# Fitting a helical minibinder to ATP synthase subunit delta

This site on the ATP synthase F1 subunit delta from Alicyclobacillus mixes aliphatic side chains on helices with histidines and charged groups nearby. A binder has to cover the greasy surface without stranding the polar groups around it. The starting design, a 63-residue minibinder, approaches it with two helices.

Target sequence: MLSGAVTNRYTQGLFKFAEQQQAVDKVDESLKLLADVLGAHPKLQDILNHPLIDADSKANAITNVFGEALDPLVARFVKVLLNRGRGGYIAAIYERFHALAQAAKGELTVEVQSAMPLAEEQLQEIEKHLSASLNKKVRASLHVDPDLIAGCRIRVGDRVIDATIRGALAQFSQKLVSGATKEGTL

Starting binder: QSRIEIAIEEVEEAEKEVKEEIKNSGLSGEEKKKRLKLYTRLFRAFLKEFRKKLEKEEAEANQ

Folding the sequences together gives this model.
């Protein structure tokens, strides 16, 4: 009955905006609340799908009741879904959004700071080696900083590791607790 | 009986059923209190929107 393509499109769009607003966790919590409340009682589902309640009335009731418990993105998103007649997708969207949110937590983003541009292949080598070392999916982003003294740095959160690309990967997990490499090259 | 009035009655019946389900649940007393408060607000919000729509339709019909 529900379209997997429609579910995926709304979920991917919402997830992208949530990432841009650094609100993935809050959006996930808001969607869980809606899915739990609206899904726990079949009679409430009947009201949500009721043909005589227009979409704006449904959305207003939901957003007024939940108030600040809903992230503003979710409040707007619910109005969009209901105006498109897709209120029945909320639970499916939550399930897929939650899977994306959990996968993102297993993904580690690192910043590679380099005095010179790196080839895409070099970035992929860093991702591959860090992923194997950390047992997590690693996404590397390049930041070219001509003011660097030499070589490259790999930033993970507030930790910095300085080394050649191959050497940095071997020492990365060992250096996370030290913090000693902030200023220097390795 | 208008279709909006029928919908209002259905919401009122649904509210009673949902509250009874919560009262009879295995949830803790604090969780029951939180859920009863939330669903009361939610059903009242739906009824308010339905009654507002009914009043608007009645006003338009009297013109």
């Amino acid at each position: 009955m529900l379209s997997g393509a429609v579910t995926n499109r709304y979920t991917q769009g919402l997830f992208k905006f949530a990432e841009q607003q650094q609100a993935v966790d809050k959006v996930d919590e808001s969607l869980k609340l809606l899915a739990d409340v609206l899904g726990a009682h079949p009679k409430l589902q009947d009201i949500l799908n009721h043909p005589l309640i227009d979409a704006d009335s449904k959305a207003n009731a939901i957003t007024n009741v939940f108030g600040e418990a809903l992230d503003p993105l979710v409040a707007r998103f619910v109005k969009v879904l209901l105006n498109r007649g897709r209120g029945g997708y909320i639970a499916a969207i939550y399930e897929r959004f939650h899977a994306l949110a959990q996968a993102a937590k297993g993904e580690l983003t690192v910043e590679v700071q380099s005095a010179m541009p790196l080839a895409e292949e070099q970035l992929q080598e860093i991702e591959k080696h860090l992923s194997a070392s950390l047992n997590k999916k690693v996404r590397a982003s390049l930041h070219v900083d001509p003011d660097l003294i030499a070589g490259c740095r790999i930033r993970v959160g507030d930790r910095v590791i300085d080394a050649t690309i191959r050497g940095a990967l071997a020492q990365f997990s060992q250096k996370l607790v030290s913090g000693a490499t902030k200023e220097g090259t390795l | 009986q208008s279709r909006i009035e029928i919908a209002i009655e259905e919401v009122e019946e649904a509210e009673k059923e949902v509250k009874e389900e919560i009262k009879n649940s295995g949830l803790s007393g604090e969780e029951k209190k939180k859920r009863l408060k939330l669903y009361t607000r939610l059903f009242r919000a739906f009824l308010k929107e339905f009654r507002k729509k009914l009043e608007k339709e009645e006003a338009e019909a009297n013109q």

All structures and binding effects described here are computed, not measured. Each candidate is compared with the incumbent, the best design up to that point, and every substitution is in the binder.

## 1. E49K

E49, on the binder's second helix, rests against target S57. Reversing its charge leaves predicted binding about the same. Lysine keeps S57 and reaches target I53, while binder A45 loses target A61. Charge seems to matter little here, and E49 stays.

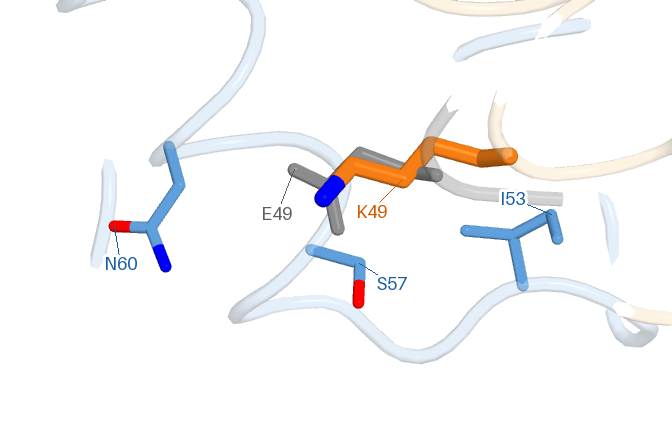
E49K near target I53, S57 and N60, with the old side chain gray, the new one orange and target residues blue. These views use one predicted model apiece and draw its polar contacts as dashes; only those that persist from model to model count as bonds in the text.

## 2. L42V

L42, also on the second helix, lies against target L44 and V65. With valine, predicted binding is essentially unchanged. The shorter side chain keeps both partners, which probably explains the tolerance. Elsewhere, binder F50 gains target I47 and binder A14 loses target K43. The incumbent keeps leucine.

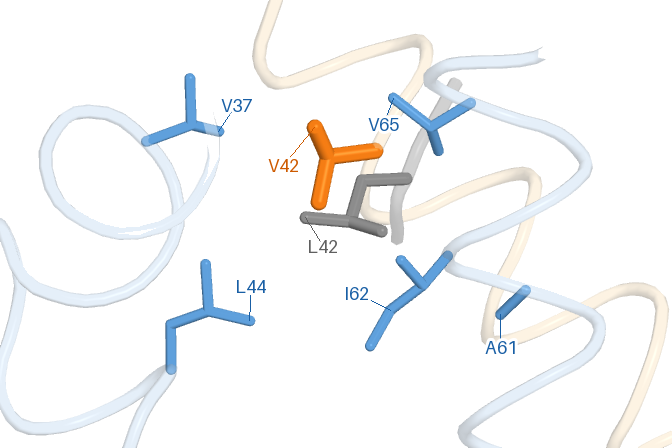
L42V beside target V37, L44, A61, I62 and V65.

## 3. F46A

The ring of binder F46 sits among target I47, K58 and A61. Cutting it back to alanine makes predicted binding far weaker, and no reliable bound arrangement emerges. A methyl group presumably leaves empty the hydrophobic space that the ring fills. F46 is retained.

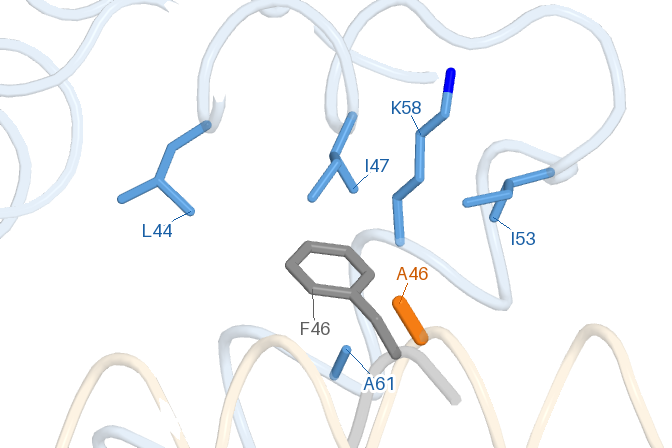
F46A with target L44, I47, I53, K58 and A61.

## 4. E17Q

On the binder's first helix, E17 leans on target K43. Predicted binding holds steady with glutamine. The similarly sized amide makes the same contact, suggesting that the charge contributes little in this design. Glutamate stays.

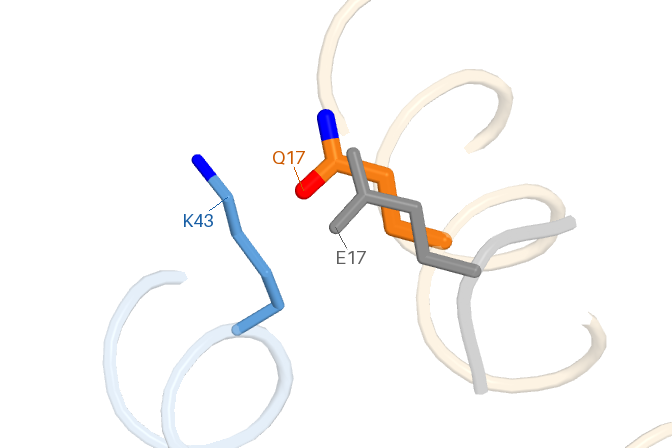
E17Q next to target K43.

## 5. K53S

Binder K53, late in the second helix, forms a salt bridge with target D54 in a loop. Serine makes no appreciable difference to predicted binding, although it only grazes target D54 and S57. Water may compete for this ion pair enough to make it dispensable. The incumbent stands.

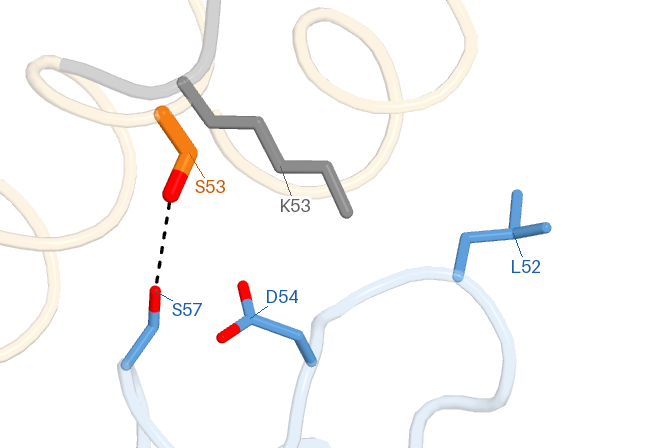
K53S near target L52, D54 and S57.

## 6. L38Q

L38, early in the binder's second helix, touches target V37 and F66. Predicted binding is weaker with glutamine, which loses F66 and merely brushes V37. A polar amide is probably a poor replacement against these nonpolar side chains, so leucine remains.

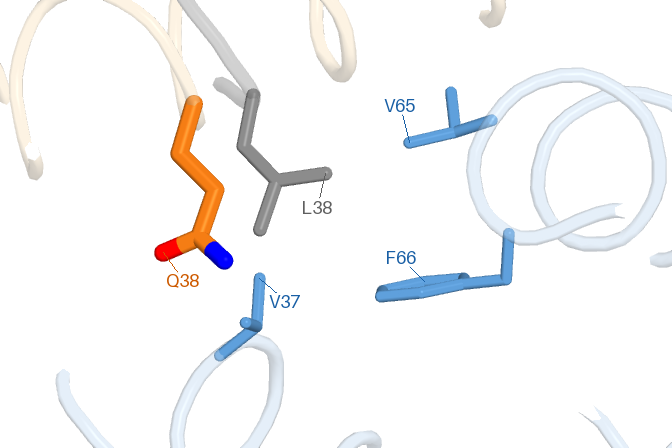
L38Q facing target V37, V65 and F66.

## 7. Y39W

Binder Y39 hydrogen-bonds to the backbone of target V37 and nestles against V37, H41 and L44. Tryptophan gives far weaker predicted binding, with no trustworthy model of the complex. The indole lacks tyrosine's hydroxyl and is bulkier, so a lost hydrogen bond, crowding or both could be responsible. Y39 is kept.

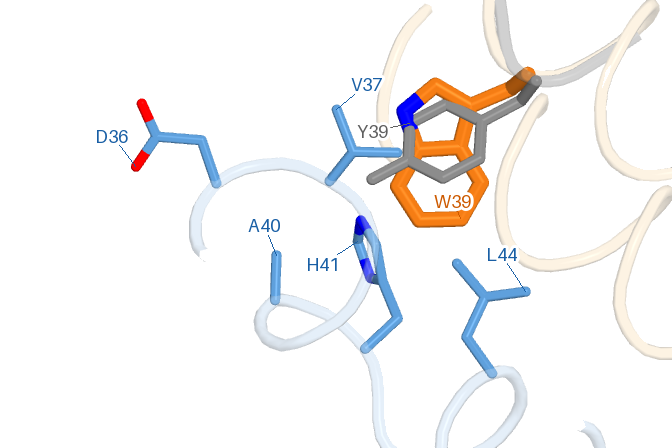
Y39W among target D36, V37, A40, H41 and L44.

## 8. L38F

This candidate puts an aromatic ring in place of binder L38, which contacts target V37 and F66. Predicted binding comes out weaker. Phenylalanine keeps F66 and meets V65 but gives up V37. Together with L38Q, this suggests that the position needs leucine's shape and its fit against V37, beyond simple hydrophobicity. L38 stays.

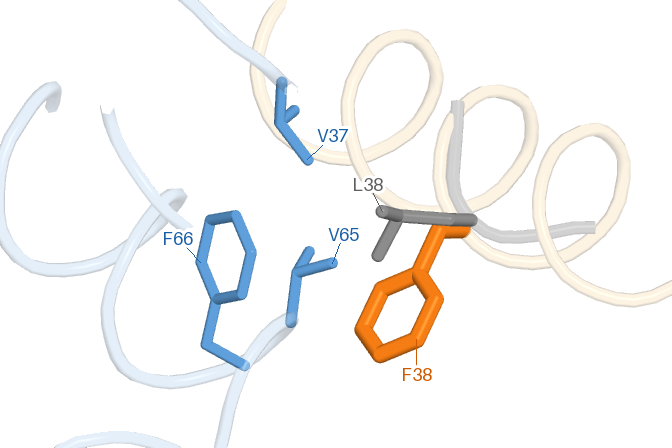
L38F facing target V37, V65 and F66.

## 9. V11L

V11, on the binder's first helix, meets target I47. Leucine leaves predicted binding level with the incumbent's. It still touches only I47, though binder K53 picks up target L52. The added carbon apparently finds no useful new surface, and the substitution is not adopted.

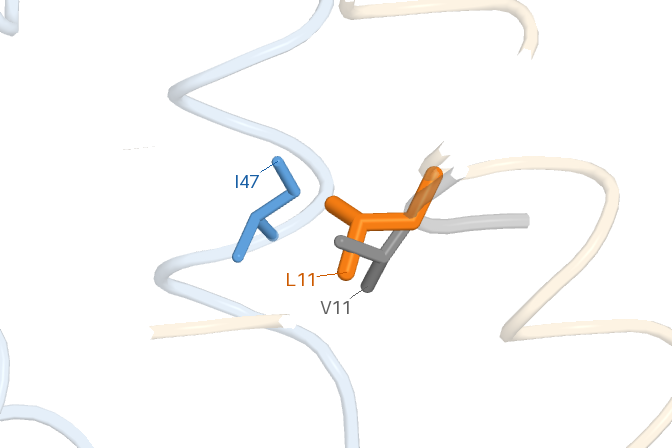
V11L against target I47.

## 10. E10D

Binder E10, on the first helix, hydrogen-bonds to H50 in a target loop. Shortening it to aspartate makes predicted binding stronger. D10 keeps the hydrogen bond and also lies against the histidine. The shorter, less flexible side chain may hold that partner more snugly. This candidate becomes the incumbent.

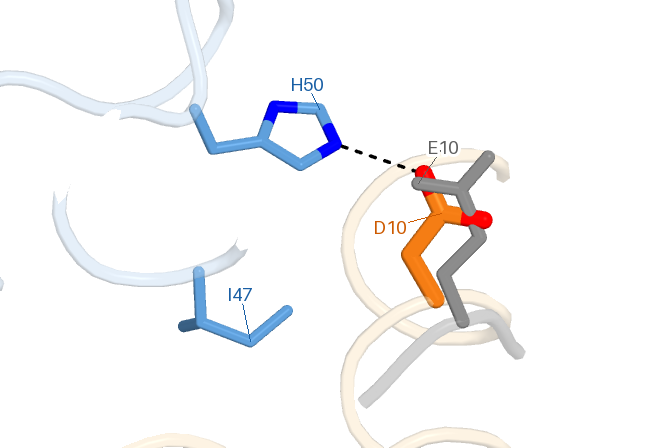
E10D with target I47 and H50.

## 11. L54I

Binder L54, toward the end of the second helix, has no lasting contact with the target. Predicted binding is stronger with isoleucine, which also stays out of the interface. Elsewhere, binder E17 gains a salt bridge to target K43, binder E49 gains a backbone hydrogen bond with target S57, and binder F50 loses S57. No direct contact explains the gain, though a small shift in the binder's helices might. I54 is carried forward with D10.

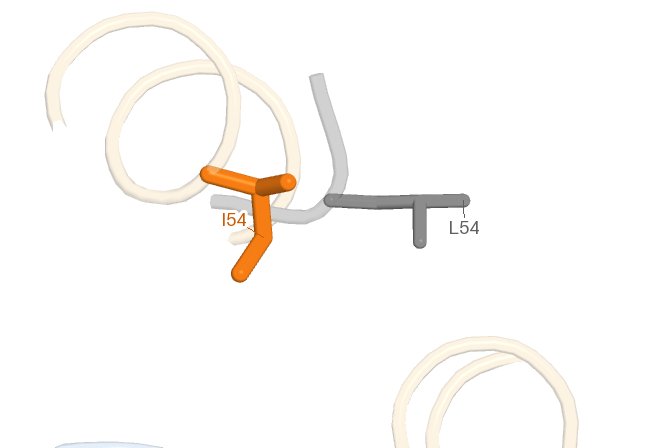
L54I, with no target residue close enough to be drawn.

## 12. R3D

R3, at the start of the binder's first helix, lies against target L52. Aspartate leaves predicted binding far weaker. D3 still touches L52, but the binder loses E17's salt bridge to target K43, F46's contact with target L44 and E49's backbone hydrogen bond with target S57. The local contact does not account for this; the shorter, oppositely charged residue may unsettle how the whole binder sits. R3 remains.

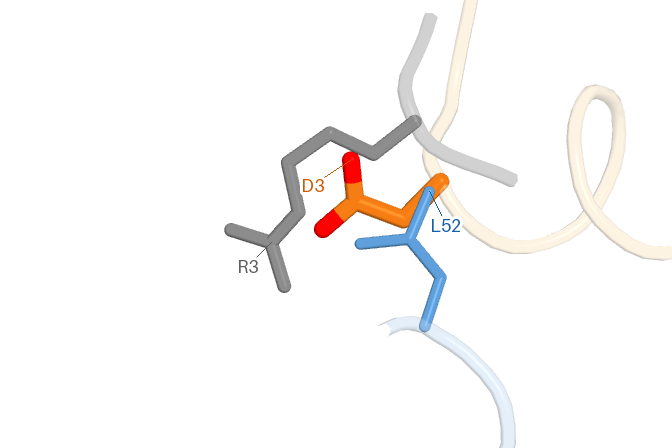
R3D beside target L52.

## 13. A45R

A45, on the binder's second helix, touches target A61. With arginine, predicted binding scarcely moves. The long side chain spans target A61, N64 and V65 and hydrogen-bonds to N64. However, binder E49 loses its own hydrogen bond to N64, and binder F46 loses target I47. Gains and losses plausibly cancel, and alanine stays.

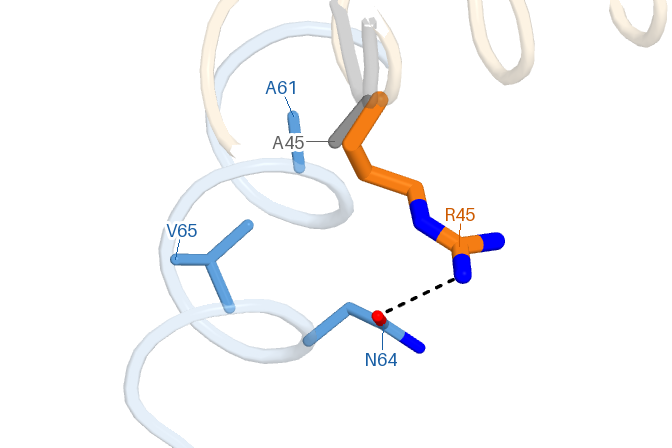
A45R along target A61, N64 and V65.

## 14. V11I

Binder V11, the neighbor of target I47, now becomes isoleucine. The result is stronger predicted binding. I11 keeps I47 and extends to target I53. Isoleucine preserves valine's branching near the backbone, which may direct its extra carbon toward surface that leucine misses, although leucine was tried on an earlier incumbent. I11 joins D10 and I54.

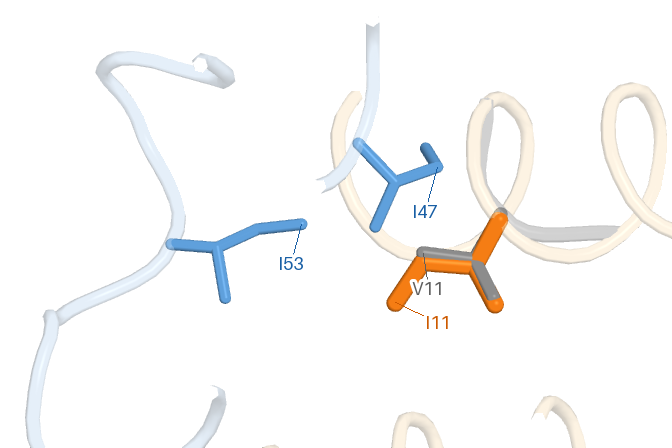
V11I with target I47 and I53.

## 15. F46I

In the incumbent, binder F46 contacts target L44, I47, L48, K58 and A61. Predicted binding is far weaker with isoleucine, which retains only I47. Binder D10 also loses its hold on target H50, and binder I6 leaves target L52. New contacts from binder A7, L38 and Y39 to target H50, F66 and H41, respectively, do not compensate. As with alanine, the likely problem is that a smaller side chain cannot fill the ring's space. F46 stays.

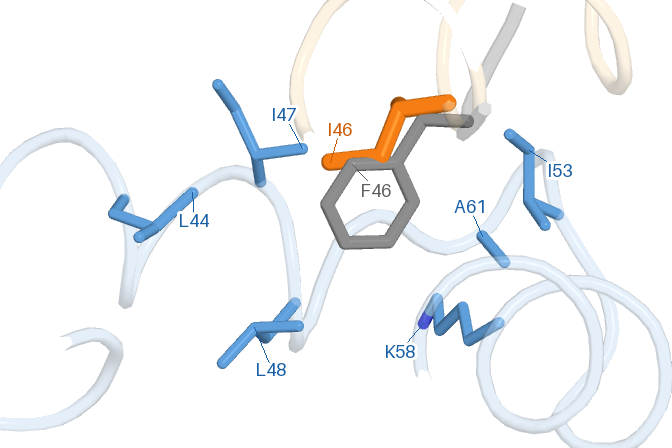
F46I among target L44, I47, L48, I53, K58 and A61.

## The resulting design

The best design is candidate 14, carrying E10D, V11I and L54I. Its predicted binding is far stronger than the starting design's, and its interface is modelled with confidence.

Final binder: QSRIEIAIEDIEEAEKEVKEEIKNSGLSGEEKKKRLKLYTRLFRAFLKEFRKKIEKEEAEANQ

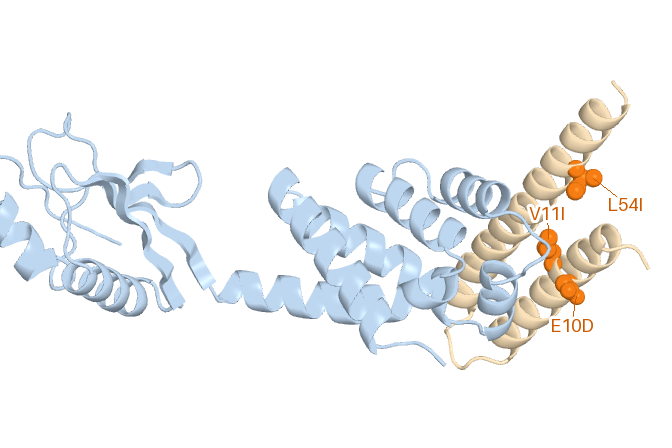
The final complex, with the target pale blue, the binder pale orange and side chains that differ from the start as orange spheres.

## What this target wants

The predictions favor a core of closely fitted side chains. Binder position 46 needs a large ring, phenylalanine, among target L44, I47, L48, K58 and A61. Position 39 favors tyrosine, hydrogen-bonded to the backbone of target V37, and position 38 favors leucine against V37's side chain.

Along the first helix, the predictions prefer aspartate at 10 for target H50, isoleucine at 11 for target I47 and I53, and arginine at 3 beside target L52. Isoleucine at binder position 54 appears to help indirectly. Positions 17, 42, 45, 49 and 53 each tolerate the alternative tried, so an added or lost polar contact need not change predicted binding.

The computed results argue against shrinking binder position 46, placing tryptophan at 39, using glutamine or phenylalanine at 38, and putting aspartate at 3.